# Reading a Tryptophan-and-Arginine Patch: Nanobody Design Against an Immunity Protein 35 Domain

A tryptophan sits on a helix of this target, its broad, flat ring open to a partner. One helical turn along is an arginine, long and positively charged, and beside them runs a strand rich in greasy side chains. A binder here has to satisfy oil and charge within a few ångströms of each other.

The target is an Immunity protein 35 domain-containing protein from *Actinomadura*, and the binder is a nanobody, a single-domain antibody. Structures and outcomes alike are computed; nothing here was measured in a laboratory.

Target sequence: MDRCAGPLRHDLQAHPLDRPEAWRRADAWYTRTTGGRPVLLSVESFDHGFIARPAIPPPEAPDHVLIIDRDTAALTLWPAYATDTLATQYGRYRRGEL

Starting nanobody: QVQLQESGGGLVQAGGSLRLSCAASGSISSIYAVGWYRQAPGKQRELVAHSIIGRTPYYADSVKGRFTISRDNAKNTVYLQMNSLKPEDTAVYYCNAMVRPGGPVTEEYWGQGTQVTVSS

Folding the sequences together gives this model.
Amino acid sequence: MDRCAGPLRHDLQAHPLDRPEAWRRADAWYTRTTGGRPVLLSVESFDHGFIARPAIPPPEAPDHVLIIDRDTAALTLWPAYATDTLATQYGRYRRGEL
Amino acid sequence: QVQLQESGGGLVQAGGSLRLSCAASGSISSIYAVGWYRQAPGKQRELVAHSIIGRTPYYADSVKGRFTISRDNAKNTVYLQMNSLKPEDTAVYYCNAMVRPGGPVTEEYWGQGTQVTVSS
Repeated sequence: MDRCAGPLRHDLQAHPLDRPEAWRRADAWYTRTTGGRPVLLSVESFDHGFIARPAIPPPEAPDHVLIIDRDTAALTLWPAYATDTLATQYGRYRRGEL
Repeated sequence: QVQLQESGGGLVQAGGSLRLSCAASGSISSIYAVGWYRQAPGKQRELVAHSIIGRTPYYADSVKGRFTISRDNAKNTVYLQMNSLKPEDTAVYYCNAMVRPGGPVTEEYWGQGTQVTVSS
């Protein structure tokens, strides 16, 4: 029953997130994860949101990247797959298929 | 689905102690990271304490030496022991956690908050 909505079910944002706001949210997450140490991030857009990828993976979150949903702003942590794989798997995740 | 529920808040005199709890329920394979945040009226939410698997806990300077974050992984519960409380510790305290429910994905969850009021 609740599985039809998936784990990302939140109230929609008034406006879809843009890339600068996604960067700010990812930066905040990595900053608290490292205890204040800055992490240089690249942010790539895809259909469902943004992938924030550390230039140098921090030891606190090795081999992972962050996805921020464009519509809900939900934060999820993923294995550091290639971008095309992340986009495909995130679509499946949003539909409750993972 | 995961839910976080804080408890243990209340009114306490300055110099006193409180222990906050954050119970995680639902589908939980692991809890990657936990944190306590607080927000006083008219102020921005601030990080108080943060614990990541395999790392020494982080504490804000204003609480260092007075507050201790801990976990009971068997109960999926996170604690904040608050000693030597001061009126400036008055705030709503929120639990935050990064939880992996069962698949490869780790998700962020927030509790609804518990009020802590420290009187003179």

Numbering simply counts along each chain, so the nanobody's positions don't follow an antibody scheme. The target's tryptophan is W29, its arginine R32, and the strand runs through L75, T76, L77, W78 and P79. In the starting model, the nanobody's third loop (CDR3) does much of the work: M98 touches W29, V105 sits among T76, W78 and Y93, T106 pairs with L77, E107 hydrogen-bonds to Y93, and E108 forms a salt bridge with R32. CDR1 and CDR2 add contacts around T33, E60 and L77. Each round below tests replacements on the baseline, the best design so far.

## T106D

What T106D produces, where the target is concerned, is predicted to be weaker binding, so the baseline stayed as it was. T106 is in CDR3, where its backbone hydrogen-bonds to the backbone of the target's L77 and its side chain rests on that leucine. D106 kept both contacts in the model, so the contact list doesn't explain the loss. One possible reason is that a charged side chain is a poorer neighbor for a leucine than threonine is.

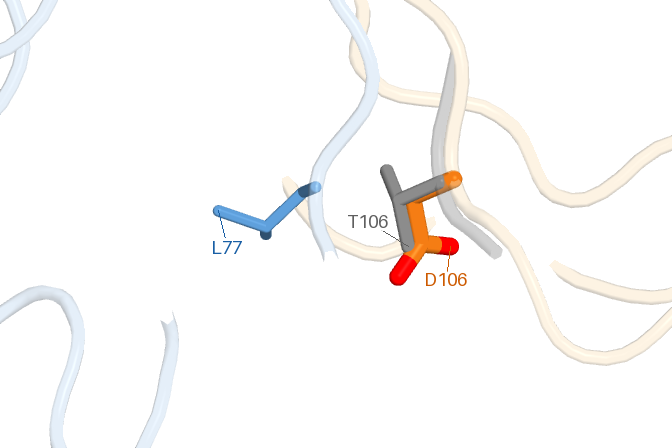
T106D beside the target's L77, with the old side chain in gray, the new one in orange and the target in blue. Each close-up shows one of several predicted models, with close polar atoms joined by dashes; the text goes by what most predictions agree on, which may be fewer bonds.

## V105L/T106L

The V105L/T106L variant is likely to bind the target far less avidly than the baseline, which was kept. Before the change, V105 nestled against the target's T76, W78 and Y93, while T106 made its backbone pairing with L77. With both leucines in place, the model could not settle on a trustworthy arrangement for either residue. Leucine is as greasy as valine but larger, so crowding is a plausible cause. The two replacements came together, and the result can't be assigned to either one.

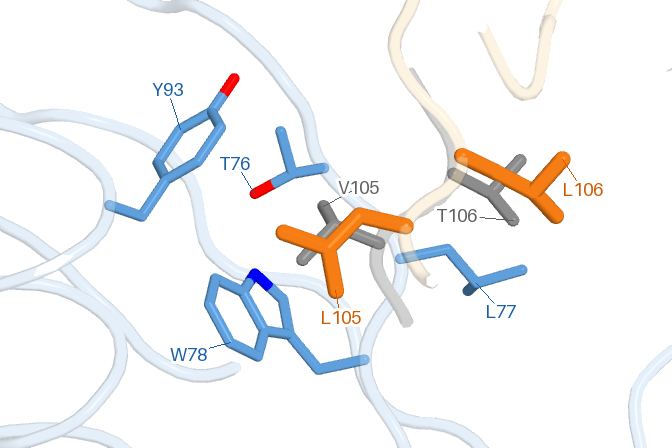
V105L/T106L near the target's T76, L77, W78 and Y93.

## Y32S/M98N

In the Y32S/M98N variant, the interaction with the target was predicted to be greatly weakened, and the baseline stood. Y32, in CDR1, had hydrogen-bonded to the backbone of the target's E60 and leaned on A61 and L77. M98, in CDR3, had covered W29. Neither newcomer was placed reliably. Both are small and polar, and probably offer too little surface to greasy neighbors, though the pair leaves open which loss mattered more.

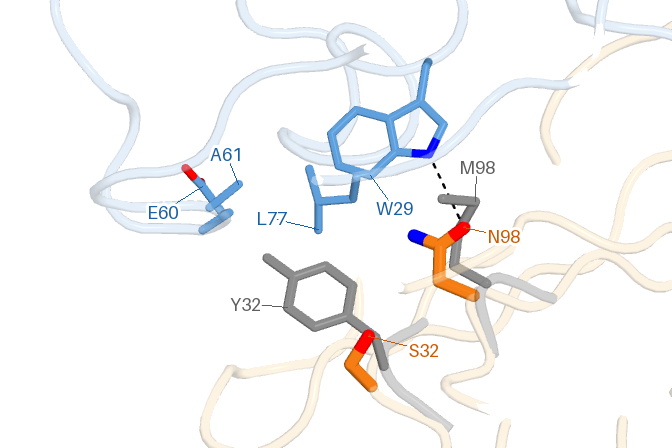
Y32S/M98N near the target's W29, E60, A61 and L77.

## Y32R

The Y32R substitution is predicted to reduce affinity for the target, and it was not carried forward. This round changed CDR1's tyrosine alone, putting at risk its hydrogen bond to E60's backbone and its contacts with A61 and L77. The model gave no dependable position for R32 of the nanobody (not to be confused with the target's own R32). Arginine has the length but not the aromatic ring, and its charge probably suits L77 poorly.

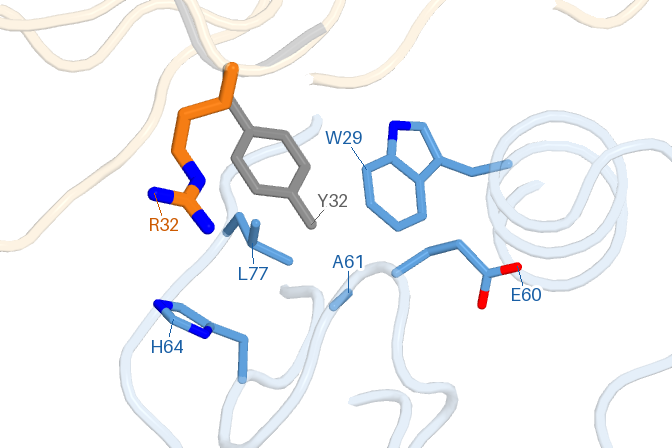
Y32R near the target's W29, E60, A61, H64 and L77.

## M98F/P101R

What M98F/P101R produces, where the target is concerned, is predicted to be tighter binding, so both replacements entered the baseline. At position 98 in CDR3, methionine had touched only W29; phenylalanine reached W29 and L77. An aromatic ring against a tryptophan and a leucine is a natural match. Position 101, also in CDR3, had no lasting contact with the target before or after. The binding pose also moved, and R55 in CDR2 gained a hydrogen bond to the backbone of the target's P59. The phenylalanine is the likelier contributor, but the two were never separated.

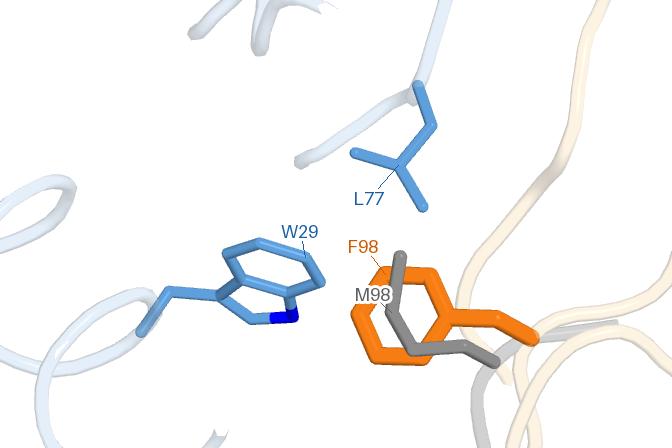
M98F near the target's W29 and L77.

## R55L/E107K

The R55L/E107K variant is likely to bind the target far less avidly than the new baseline, which remained in place. R55 had hydrogen-bonded to P59's backbone; L55 could only rest against E60, a charged residue. In CDR3, E107 had hydrogen-bonded to the target's Y93; K107 lay against T76 instead. Two polar links vanished at once, which may account for the size of the drop, but not for how much each contributed.

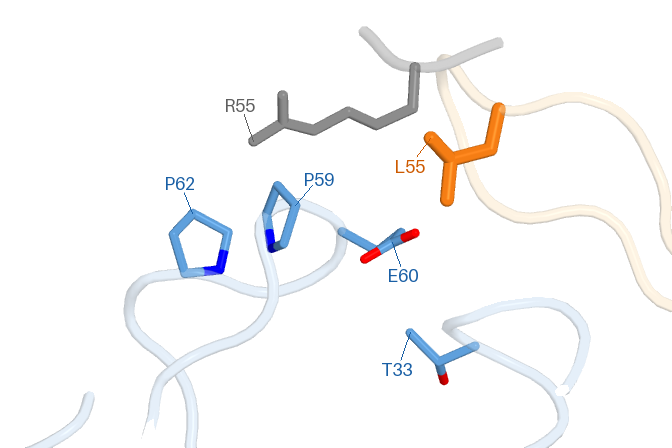
R55L near the target's T33, P59, E60 and P62.

## I52R

In the I52R variant, the interaction with the target was predicted to be weakened, and the baseline was retained. I52 is a CDR2 residue that had sat against the target's T33. R52 made no lasting contact, and the whole pose shifted. A long, charged side chain was probably a poor replacement for a compact, greasy one at this spot.

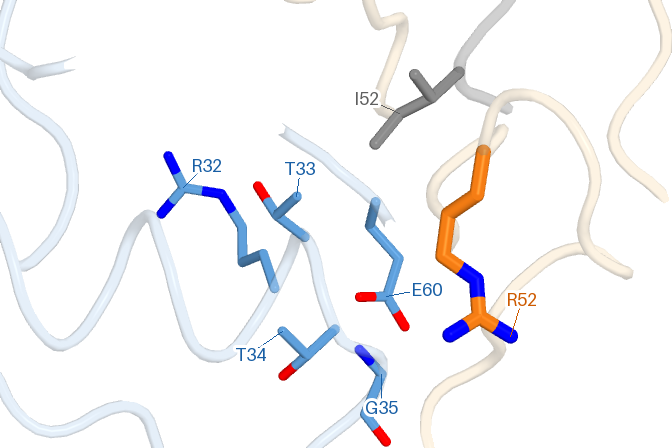
I52R near the target's R32, T33, T34, G35 and E60.

## E108M

The E108M substitution is predicted to reduce affinity for the target sharply, so it was set aside. E108, near the end of CDR3, had formed a salt bridge with the target's R32. Methionine is of similar length but uncharged, so it cannot replace that bridge, and the model was unsure where to put it. The lost charge pairing is the simplest explanation.

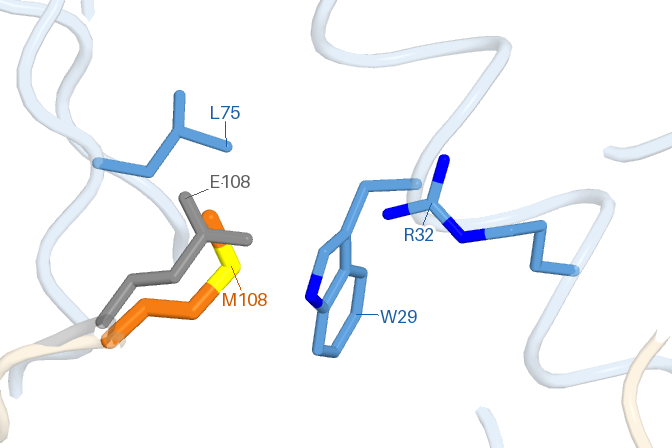
E108M near the target's W29, R32 and L75.

## P104R

What P104R produces, where the target is concerned, is predicted to be much weaker binding, and the baseline did not change. P104, in CDR3, had rested on the target's P79. Arginine there could not be placed with any certainty. Its bulk and positive charge are both candidates for the trouble, and this round alone can't tell them apart.

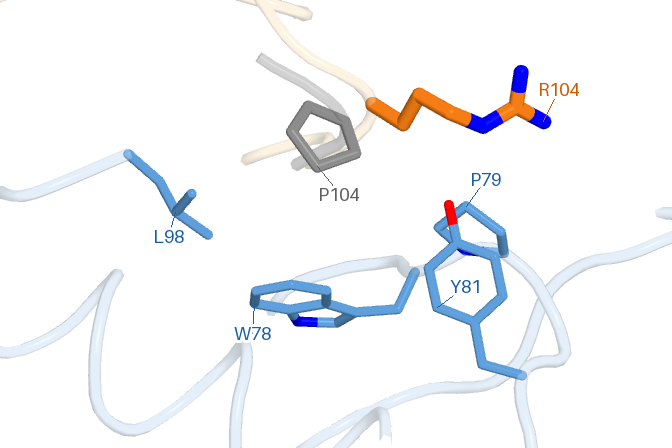
P104R near the target's W78, P79, Y81 and L98.

## E108T

The E108T variant is likely to bind the target far less avidly than the baseline, which was kept. The salt bridge with the target's R32 went again, this time leaving a small side chain with only faint contact with W29 and L77. The pose shifted too: Y37 gave up its hydrogen bond to R32 for one to T33's backbone, and Y32 let go of L77. Threonine is polar but has no charge to offer an arginine, which probably matters here.

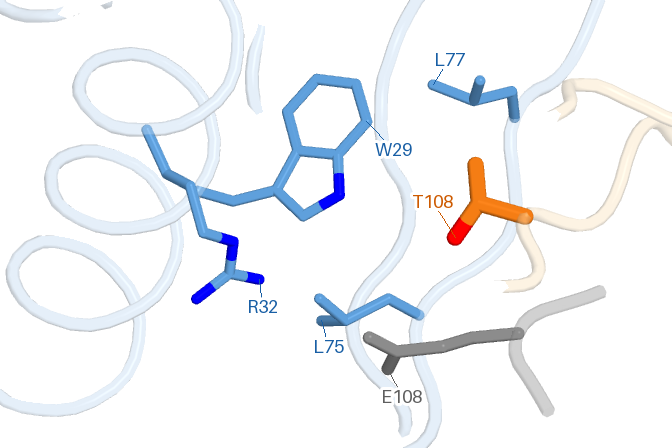
E108T near the target's W29, R32, L75 and L77.

## R55K/F98Y

In the R55K/F98Y variant, the interaction with the target was predicted to be preserved; with no gain, the baseline stayed. Y98 held on to W29 and L77 and added a hydrogen bond to W29. K55, by contrast, lost R55's hydrogen bond to P59's backbone and kept only slight contact with P59 and A61. The gain and the loss may have offset each other, though the pose also moved and the replacements were not tested apart.

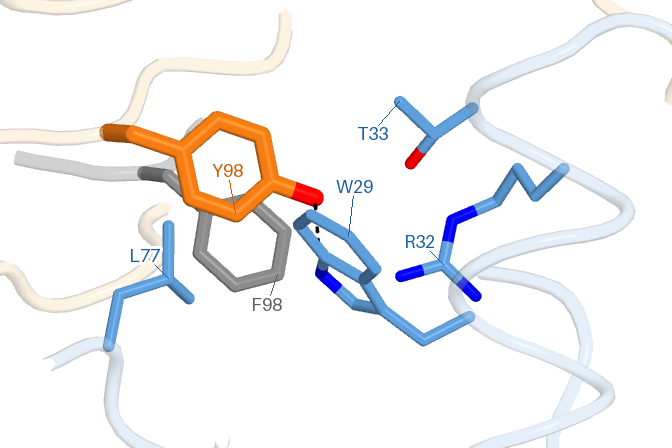
F98Y near the target's W29, R32, T33 and L77.

## P104T

The P104T substitution is predicted to be neutral with respect to affinity for the target, so proline stayed in the baseline. Threonine rested on the target's P79 just as proline had. With the contact unchanged, a level result is unsurprising, and it suggests that a small polar side chain is tolerated here.

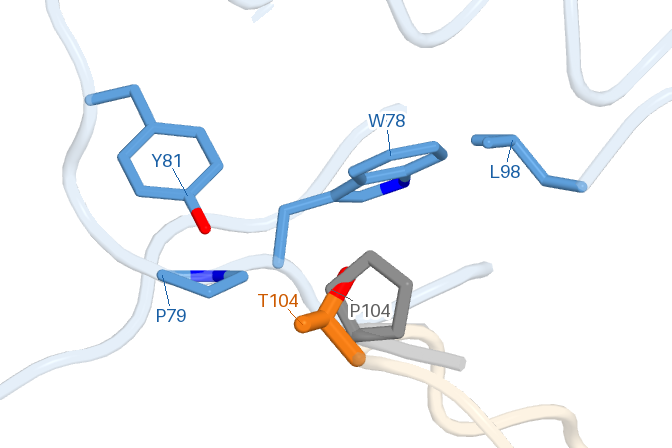
P104T near the target's W78, P79, Y81 and L98.

## P104D

What P104D produces, where the target is concerned, is predicted to be tighter binding, and D104 joined the baseline. Aspartate kept the contact with P79 and added a hydrogen bond to the target's Y81, which is the likely source of the gain. In CDR2, R55 exchanged its hydrogen bond to P59's backbone for one to E60's.

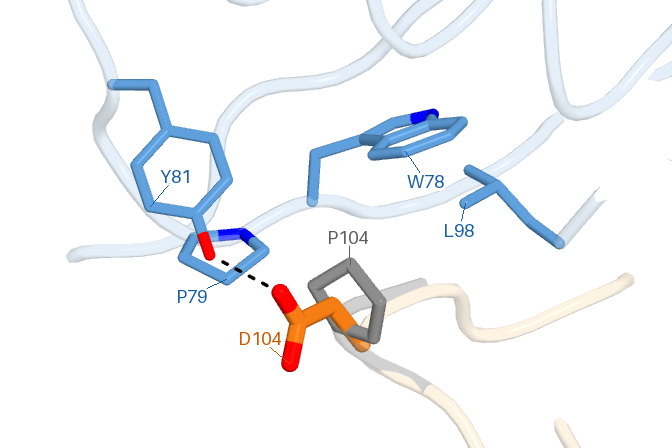
P104D near the target's W78, P79, Y81 and L98.

## F98G/T106Y

The F98G/T106Y variant is likely to bind the target far less avidly than the baseline, which was left alone. F98 had been covering W29, L75 and L77; glycine, with no side chain to speak of, held none of them. Y106 kept both the backbone pairing and the packing with L77. The pose shifted, and several contacts with the target's R32 disappeared. The emptied position 98 is the more visible damage, but the tyrosine can't be cleared.

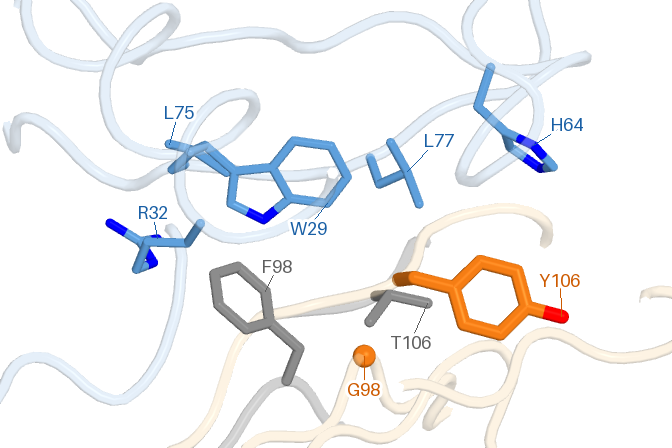
F98G/T106Y near the target's W29, R32, H64, L75 and L77.

## F98L/V105I

In the F98L/V105I variant, the interaction with the target was predicted to be weakened, so the baseline held. L98 left W29, L75 and L77 and settled against P62 instead. I105 kept all of V105's contacts with T76, W78 and Y93. Leucine is greasy but has no aromatic ring, which may be why it did not stay with the tryptophan. The shifted pose and the paired change keep that tentative.

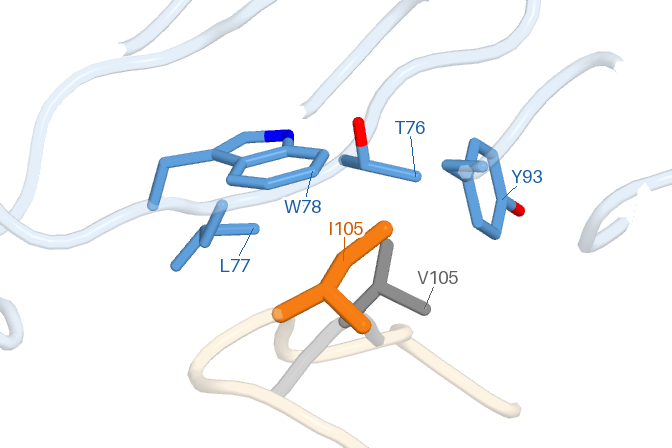
V105I near the target's T76, L77, W78 and Y93.

## I52V

The I52V substitution is predicted to enhance affinity for the target, and V52 was carried into the baseline. Valine, slightly smaller than isoleucine, still sat against T33. The pose shifted, and R55 now hydrogen-bonded to T33 rather than to E60's backbone, while Y37 lost its hydrogen bond to the target's R32. The slimmer side chain may have allowed a better fit, but the contacts, one gained and others lost, don't settle the matter.

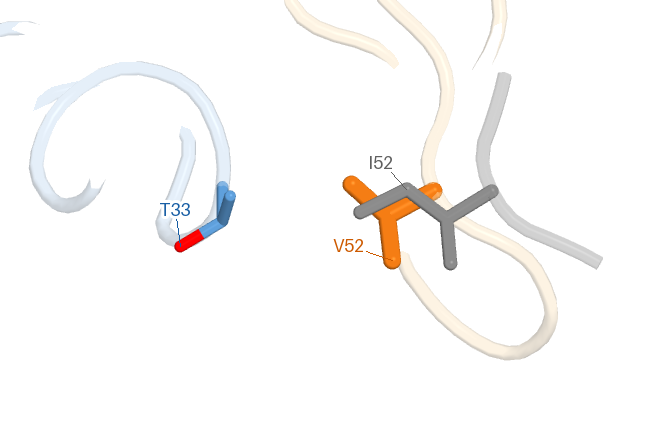
I52V near the target's T33.

## The best design

The best design carries I52V, M98F, P101R and P104D, and is predicted to bind far better than the starting nanobody.

Best nanobody: QVQLQESGGGLVQAGGSLRLSCAASGSISSIYAVGWYRQAPGKQRELVAHSVIGRTPYYADSVKGRFTISRDNAKNTVYLQMNSLKPEDTAVYYCNAFVRRGGDVTEEYWGQGTQVTVSS

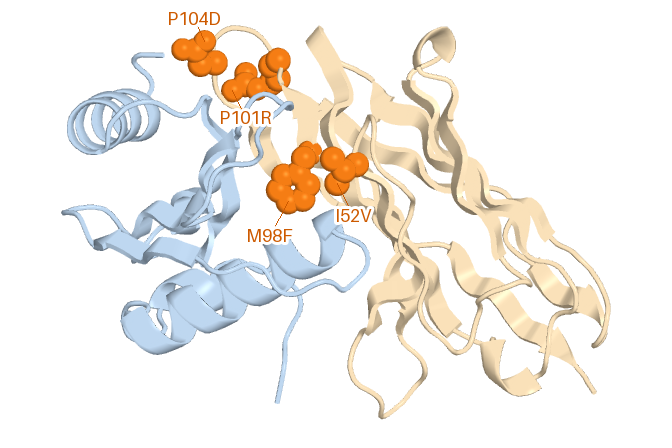
The whole complex, with the target in pale blue, the nanobody in pale orange and the changed side chains as orange spheres.

## What this target wants from a binder

The predictions favor an aromatic side chain at position 98, facing the target's W29, L75 and L77. Phenylalanine and tyrosine both held that ground, while asparagine, glycine and leucine all appeared in weaker variants, though always alongside a second change. Y32 supports the same area, and replacing it with arginine alone was predicted to cost affinity.

At 104, they favor something small that can rest on P79, ideally with an acid to reach Y81; arginine is best avoided. At 52, a compact, greasy side chain suits T33, and a long, charged one does not.

At 108, keep the glutamate. Both uncharged replacements were predicted to be very costly, although its salt bridge with the target's R32 is not among the main contacts of the best design. Threonine at 106 and valine at 105 also look worth keeping: no replacement at either was in a better design, though only T106D was tested alone. R55 and E107 supply polar links, but their evidence comes from paired changes and is weaker.

In short, the predictions favor aromatic cover for the tryptophan, negative charge near the arginine and Y81, and compact side chains where the surfaces meet closely.